# Side-chain edits in a nanobody designed against RecO

The target was the DNA repair protein RecO from Thermodesulfobacteriota.

Target sequence: MKERRTRGIVLQIRDHAESDKLVTFYSPSLGRVTGIAKGAKRSKRRFVNKLEPFTQLHILYRPSRNSSLLFLADAELDNAYLSLRRQYSRYVTAMLIAELVLCFTREEDGDPATFRLLAWALGALDRGLPPLQTATLFHLRLLGEAGYRPVLNRCSVCGRKVSPDVIFCLPPSSGLLICHPCRNEPAASNFTLSTQTLKFLHNAQVLDLDRLDRLRMSRQATAESLNILYRYTQHLLQQDIHSYRFLNLSLGSPRNSSLK

Starting nanobody, numbered sequentially along the chain: AVQLQASGGGFVQPGGSLRLSCAASGFTLSLYFIGWFRQAPGKEREFVSSIVSFFGLTNYADSVKGRFTISRDNSKNTVYLQMNSLRAEDTATYYCAKITLDLDGNDEFYWGQGTQVTVSS

Co-folded model of the target and the binder:
Amino acid sequence: MKERRTRGIVLQIRDHAESDKLVTFYSPSLGRVTGIAKGAKRSKRRFVNKLEPFTQLHILYRPSRNSSLLFLADAELDNAYLSLRRQYSRYVTAMLIAELVLCFTREEDGDPATFRLLAWALGALDRGLPPLQTATLFHLRLLGEAGYRPVLNRCSVCGRKVSPDVIFCLPPSSGLLICHPCRNEPAASNFTLSTQTLKFLHNAQVLDLDRLDRLRMSRQATAESLNILYRYTQHLLQQDIHSYRFLNLSLGSPRNSSLK
Amino acid sequence: AVQLQASGGGFVQPGGSLRLSCAASGFTLSLYFIGWFRQAPGKEREFVSSIVSFFGLTNYADSVKGRFTISRDNSKNTVYLQMNSLRAEDTATYYCAKITLDLDGNDEFYWGQGTQVTVSS
């Protein structure tokens, strides 16, 4: 079979057999796919320092006749995101971003918009943007690409616009924004979002990617957003997102112990 | 409550080896970011190695690369640090920690009791 080329961002790597690796990556043309890198653990040329999570590669591959598994012939490093790899907080955030892609994508034709969003997020972490803000913006925009974009500027029942005069909540079970007078269950008030948070998220849903770098979230907006996006996603997918365990979203005083 | 216990320390001659263990109660280690740190008398606690089991990723401080290996055994809920080619400057109390991020993106550490490693002829 003739070798083909694609761009891809590595999401996950697993050991396979004694000498091989399975590489799951996201391609704008192929979507989420897995390939086998035969002999990758012993390779001195083809894959040295390239098959690591969150690298952007140009990949040479051959399709398999009888499976969706690709044979990876070679890879060329396009972007290693070196600064991202040097900070724990950014690297952990990249893990969350990659897990979200694994959760929301299917093995079908790629979405160039999802690829651009993923590349933007890894690039943002590499450029030094705030990690948890970057994760929030990525998660919010990925929901939109996956067809689950919440309406965040008005009540889904009465149409009232978001304002500081009325309390709004976003129950994870529906993903529908409702104002307090329109709520039909007391438990809905457990998912209140501040006006600041709602206006920020609504604006972030519609901006061009290159404008997201200038946004800044408060600690409260960050906590509210990550919590609701996590709960909504758990409901949609009926599964946990493991990387959220790396985050403490409480608004209490953080323990500030830095090691050099 | 989260509890971490480092063990396996002791006295060893330069060039020797030790294997440290980090055992947890109250949570599953393989679901979290776990790190090894060490503190010599009069010095600040410093990073040694870490493992993120979900992605199978390991990191090492430059001073221990090639000599130390971090690993896990999920069936025993334990993370290990294999220390080879030990040097006098590796003498320290070794700690393991669960690491999380706060809202500002700063590291939070959940420490257990440490284990003493002494490298001396």

All structures and effects on binding were computed, and none was measured by experiment.

1. If the edit G105D were made in CDR3, binding to the target would probably be improved. Glycine had only grazed target S89, whereas aspartate lay against target P131 and L132 and hydrogen-bonded to the L132 backbone, which may have anchored the binder's loop. This variant became the parent sequence.

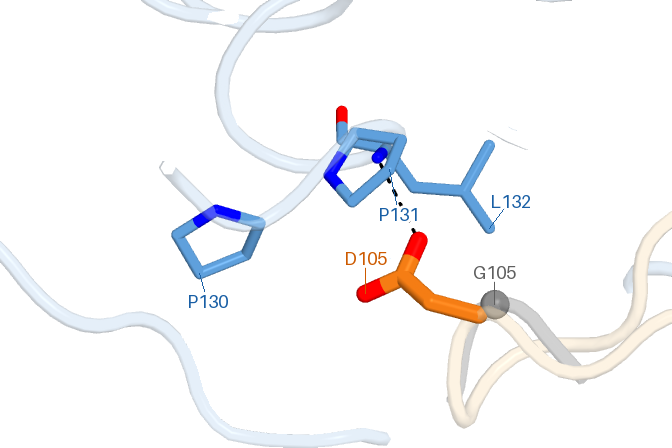
G105D beside target P130, P131 and L132, with the old residue in gray, the new one in orange and target residues in blue. Here and below, any dashes link polar atoms that lie close in one sampled model; the discussion ignores those that don't recur across predictions.

2. The F33L variant was predicted to be a much weaker binder than the parent sequence, which was retained. In CDR1, F33 had rested against target Y88, V92, M95 and F246. With leucine the complex could not be modelled reliably, suggesting that this hydrophobic patch needed a broad aromatic ring.

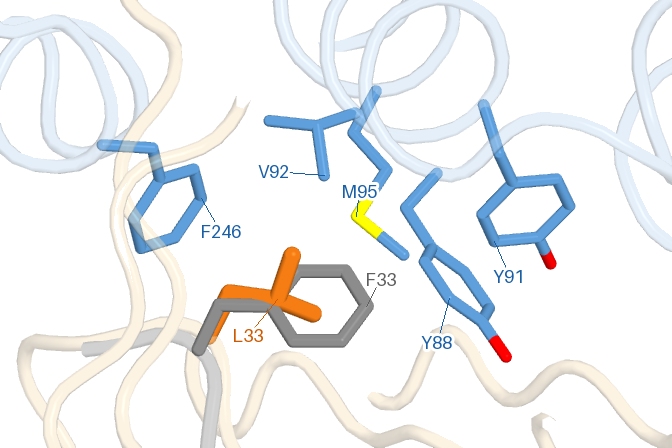
F33L with target Y88, Y91, V92, M95 and F246.

3. I99D with N106Q, both in CDR3, was likely detrimental to binding, and neither edit was kept. Binder I99 and N106 had only brushed target F246 and N256, respectively. Aspartate formed a salt bridge with target R219 and glutamine skimmed target Q87, but the nanobody sat differently, so the new ion pair was not simply added to the old interface.

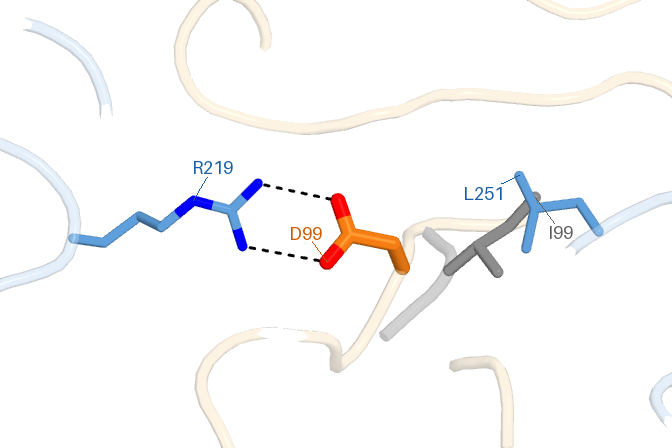
I99D near target R219 and L251, with the old binder laid onto the new pose.

4. If L31F and Y32G were made in CDR1, binding would probably be severely compromised. Both original residues had leaned on target R245, and the variant, which had no dependable placement, was dropped. Losing the tyrosine ring may have loosened the loop, although this step did not separate the two edits.

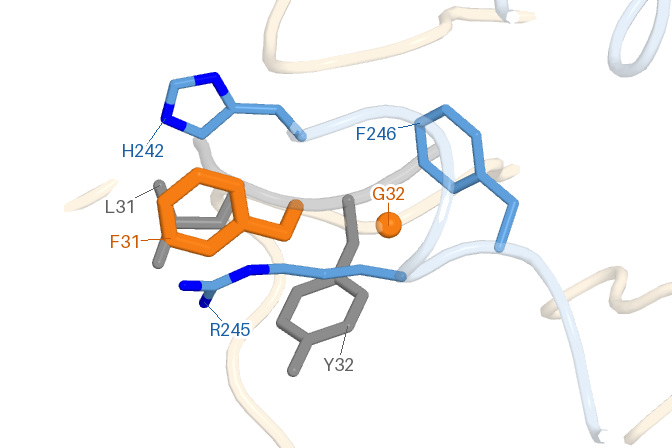
L31F and Y32G with target H242, R245 and F246.

5. The variant with F33V and L103W was computed to be a far weaker binder and was set aside. In CDR3, L103 had nestled among target R219, T222, A223, L249 and L251. No trustworthy complex emerged: tryptophan may have crowded that site, valine may have covered too little of target Y88, V92, M95 and F246, or both.

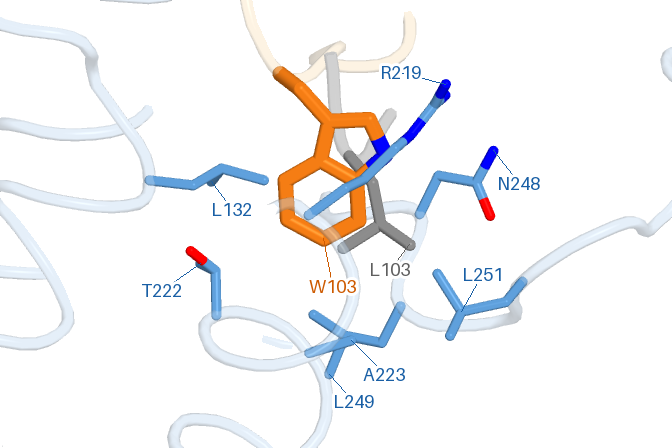
L103W among target R219, T222, A223, L249 and L251.

6. L31D in CDR1 with Y110L in CDR3 was likely beneficial for binding. Aspartate preserved leucine's contact with target R245 and added a salt bridge to it. Binder Y110 had scarcely reached target N248, and its replacement made no lasting contact. Charge pairing was a plausible cause, though neither edit was tested alone. Both entered the parent sequence.

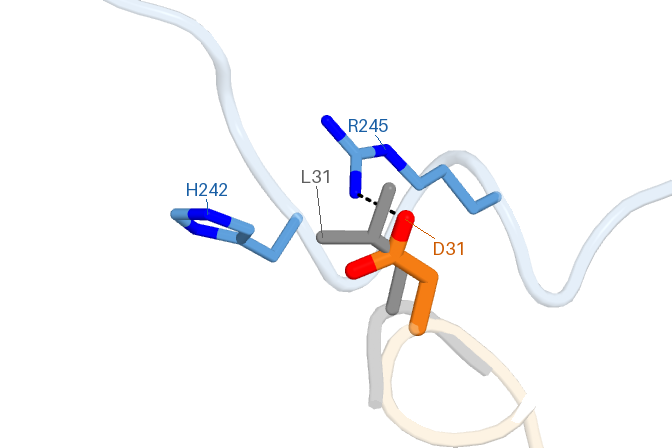
L31D beside target H242 and R245.

7. If L101V and L103I were made in CDR3, binding would probably be greatly improved. Valine retained leucine's contacts with target S89, V92, L132 and L247, and its backbone hydrogen bonds to target F246 and N248. Isoleucine occupied the same site as its predecessor and added a backbone hydrogen bond to target N248. Binder D107 gained hydrogen bonds to target S89, although binder D31 lost its salt bridge. Beta-branched residues favor an extended backbone and may have helped the loop pair with the target's main chain. Both edits joined the parent sequence.

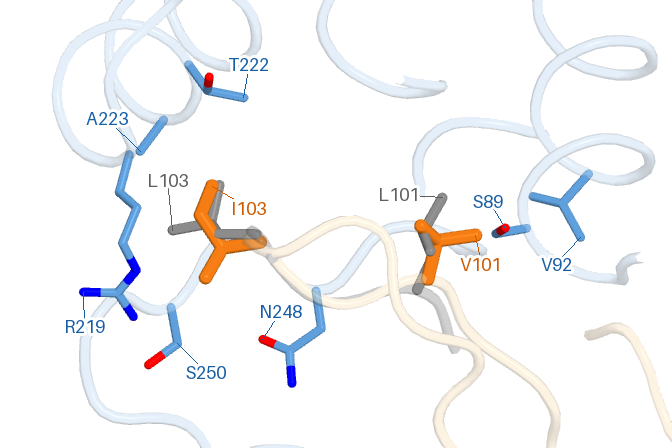
L101V and L103I with target S89, V92, R219, T222, A223 and N248.

8. The CDR1 variant with D31W and F33Y was about equal to the parent sequence in predicted binding and was not adopted. Tryptophan lay against target R245 as aspartate had. Tyrosine kept phenylalanine's contacts with target Y88, V92 and F246 and added Y91 and M95. An aromatic ring again seemed to suit binder position 33, but the extra contacts brought no net gain.

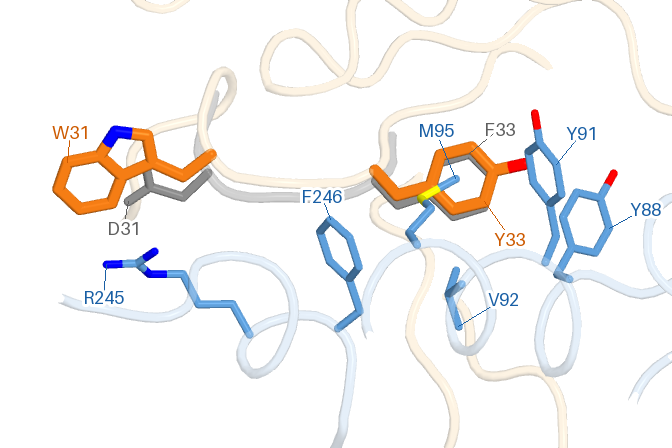
D31W and F33Y with target Y88, Y91, V92, M95, R245 and F246.

9. F33L with the CDR2 edit F55L was likely very detrimental to binding, and the pair was discarded. Binder L33 held on to target F246 but lost Y88 and V92, while binder L55 kept target M95 and exchanged E99 for Q12. Because F33L alone had fared badly in step 2, it may have accounted for much of the decline.

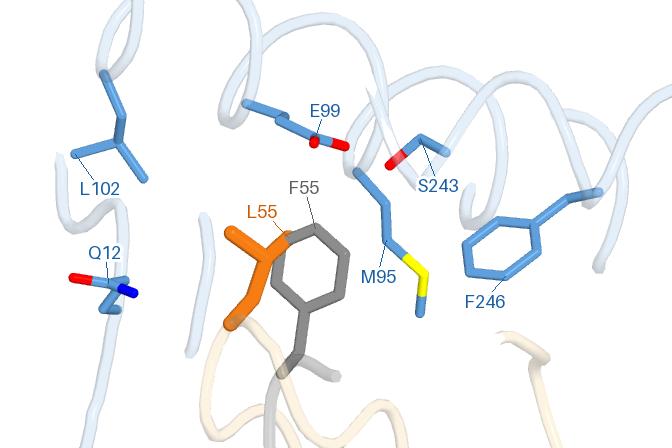
F55L near target Q12, M95, E99 and F246.

10. If V101D and N106L were made in CDR3, binding would probably be badly compromised. Binder V101 had sat against target V92, L132 and L247, whereas binder N106 had hardly met target S89. The variant could not be placed with confidence and was not kept. Burying a charge among nonpolar residues seemed the likelier cause.

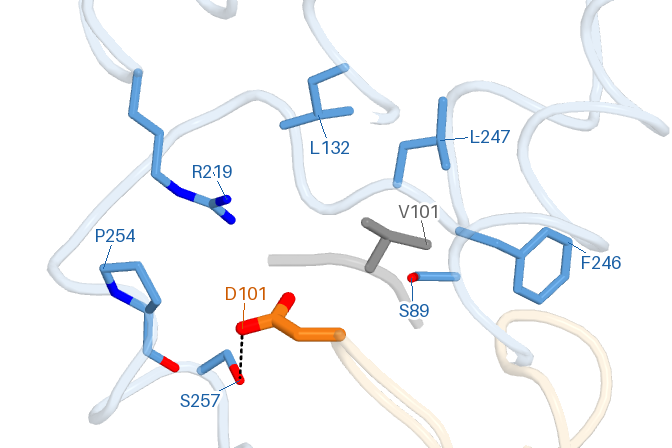
V101D among target S89, L132, F246 and L247.

11. The variant with F54Y in CDR2 and T100N in CDR3 was modelled as a much weaker binder and was rejected. Phenylalanine had contacted target E99 and H242; tyrosine left E99, hydrogen-bonded to H242 and reached F246. Asparagine gave up threonine's contact with target F246. The nanobody also shifted, taking its D31 and Y32 off target R245, and these losses may have outweighed the new bond.

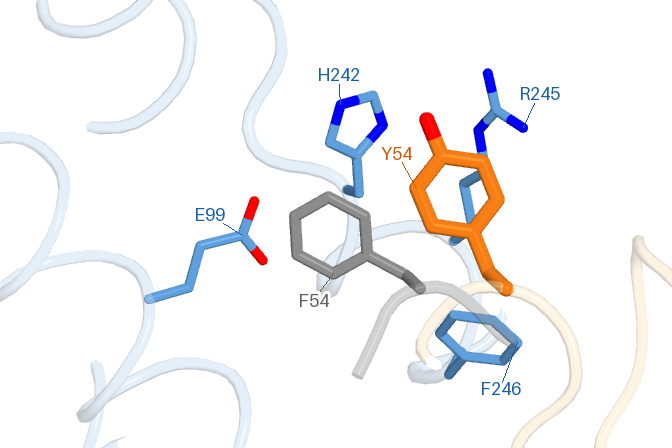
F54Y with target E99, H242, R245 and F246.

12. F55Y with D105R was likely highly detrimental to binding, so the parent sequence stood. Binder F55 had lain on target M95 and E99, and binder D105 against target P130, P131 and L132. No reliable complex was obtained. A long, positive arginine would be a poor substitute for aspartate as a hydrogen-bond acceptor, though the tyrosine hydroxyl may also have interfered.

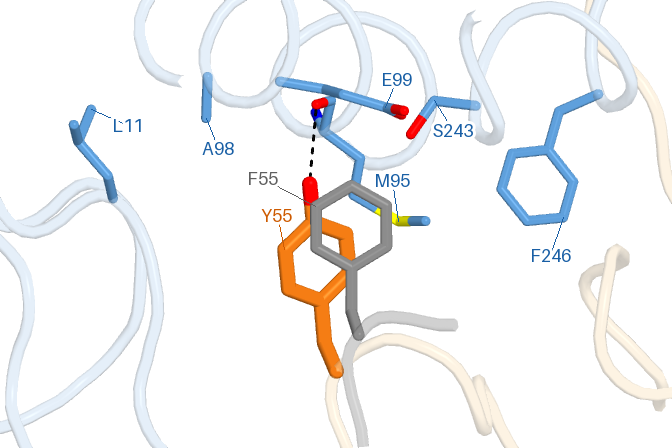
F55Y near target M95, A98, E99 and F246.

13. If L57K and D105V were made, binding would probably be sharply reduced. In CDR2, L57 had touched target P53, a nonpolar contact perhaps ill suited to lysine. Valine's side chain could not reproduce aspartate's hydrogen bond to the target L132 backbone. With no credible model of the complex, the cause remained open, and neither edit was retained.

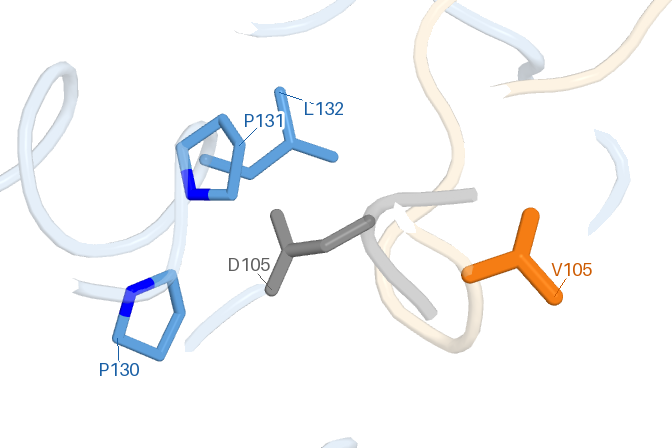
D105V beside target P130, P131 and L132.

14. The variant with V52Y and D105W was expected to be a far weaker binder and was not carried forward. In CDR2, tyrosine kept valine's contacts with target M95 and F246 and added a hydrogen bond to H242. Tryptophan hydrogen-bonded to target S89 and T93 but lost aspartate's bond to the L132 backbone. The nanobody shifted, possibly to accommodate the bulk, and its Y32, F37 and T100 parted from target R245, Y88 and F246, respectively.

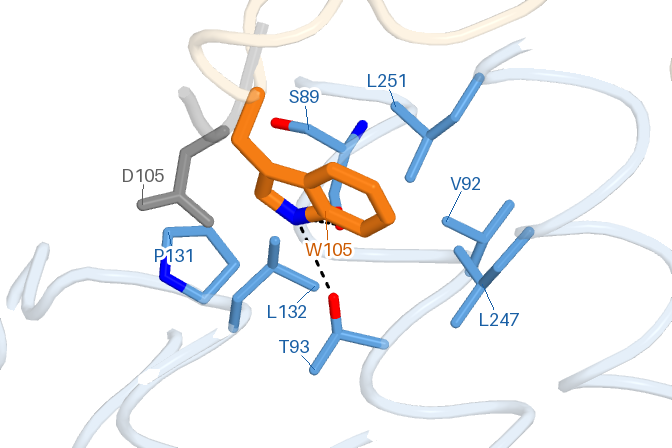
D105W with target S89, T93, P131, L132 and L247.

The best design, reached in step 7, carried L31D, L101V, L103I, G105D and Y110L, and was predicted to bind far better than the starting nanobody.

Final sequence: AVQLQASGGGFVQPGGSLRLSCAASGFTLSDYFIGWFRQAPGKEREFVSSIVSFFGLTNYADSVKGRFTISRDNSKNTVYLQMNSLRAEDTATYYCAKITVDIDDNDEFLWGQGTQVTVSS

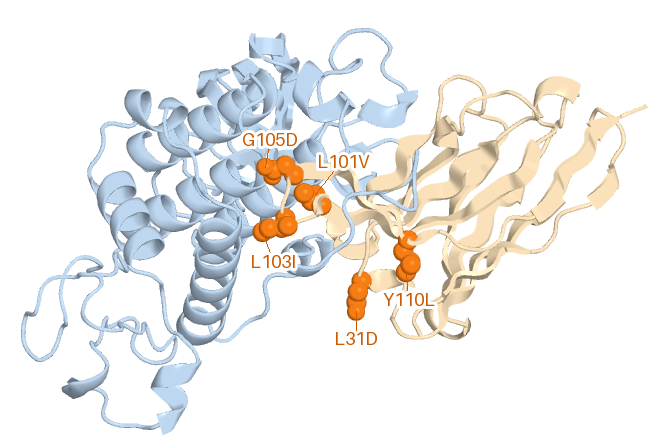
The whole final complex, with the target in pale blue, the binder in pale orange and side chains that differ from the start as orange spheres.

Against this target, the predictions favored a CDR3 with compact, beta-branched hydrophobic residues at binder positions 101 and 103, their backbones paired with the target's around F246 and N248. They also favored aspartate at binder position 105, against the target's P130 to L132 segment, the only gain traced to a single edit. Binder position 33 called for an aromatic ring over target Y88, V92 and F246. Binder position 31, beside target R245, appeared more permissive, accepting aspartate or tryptophan.

The predictions disfavored a smaller aliphatic residue at binder position 33. Less certainly, because the edits came in pairs, they argued against burying charge at binder position 101, adding bulk at 103, or replacing D105, Y32, I99, T100 or the hydrophobic CDR2 residues V52, F54, F55 and L57. New polar bonds brought no predicted advantage when the nanobody also moved out of its established position.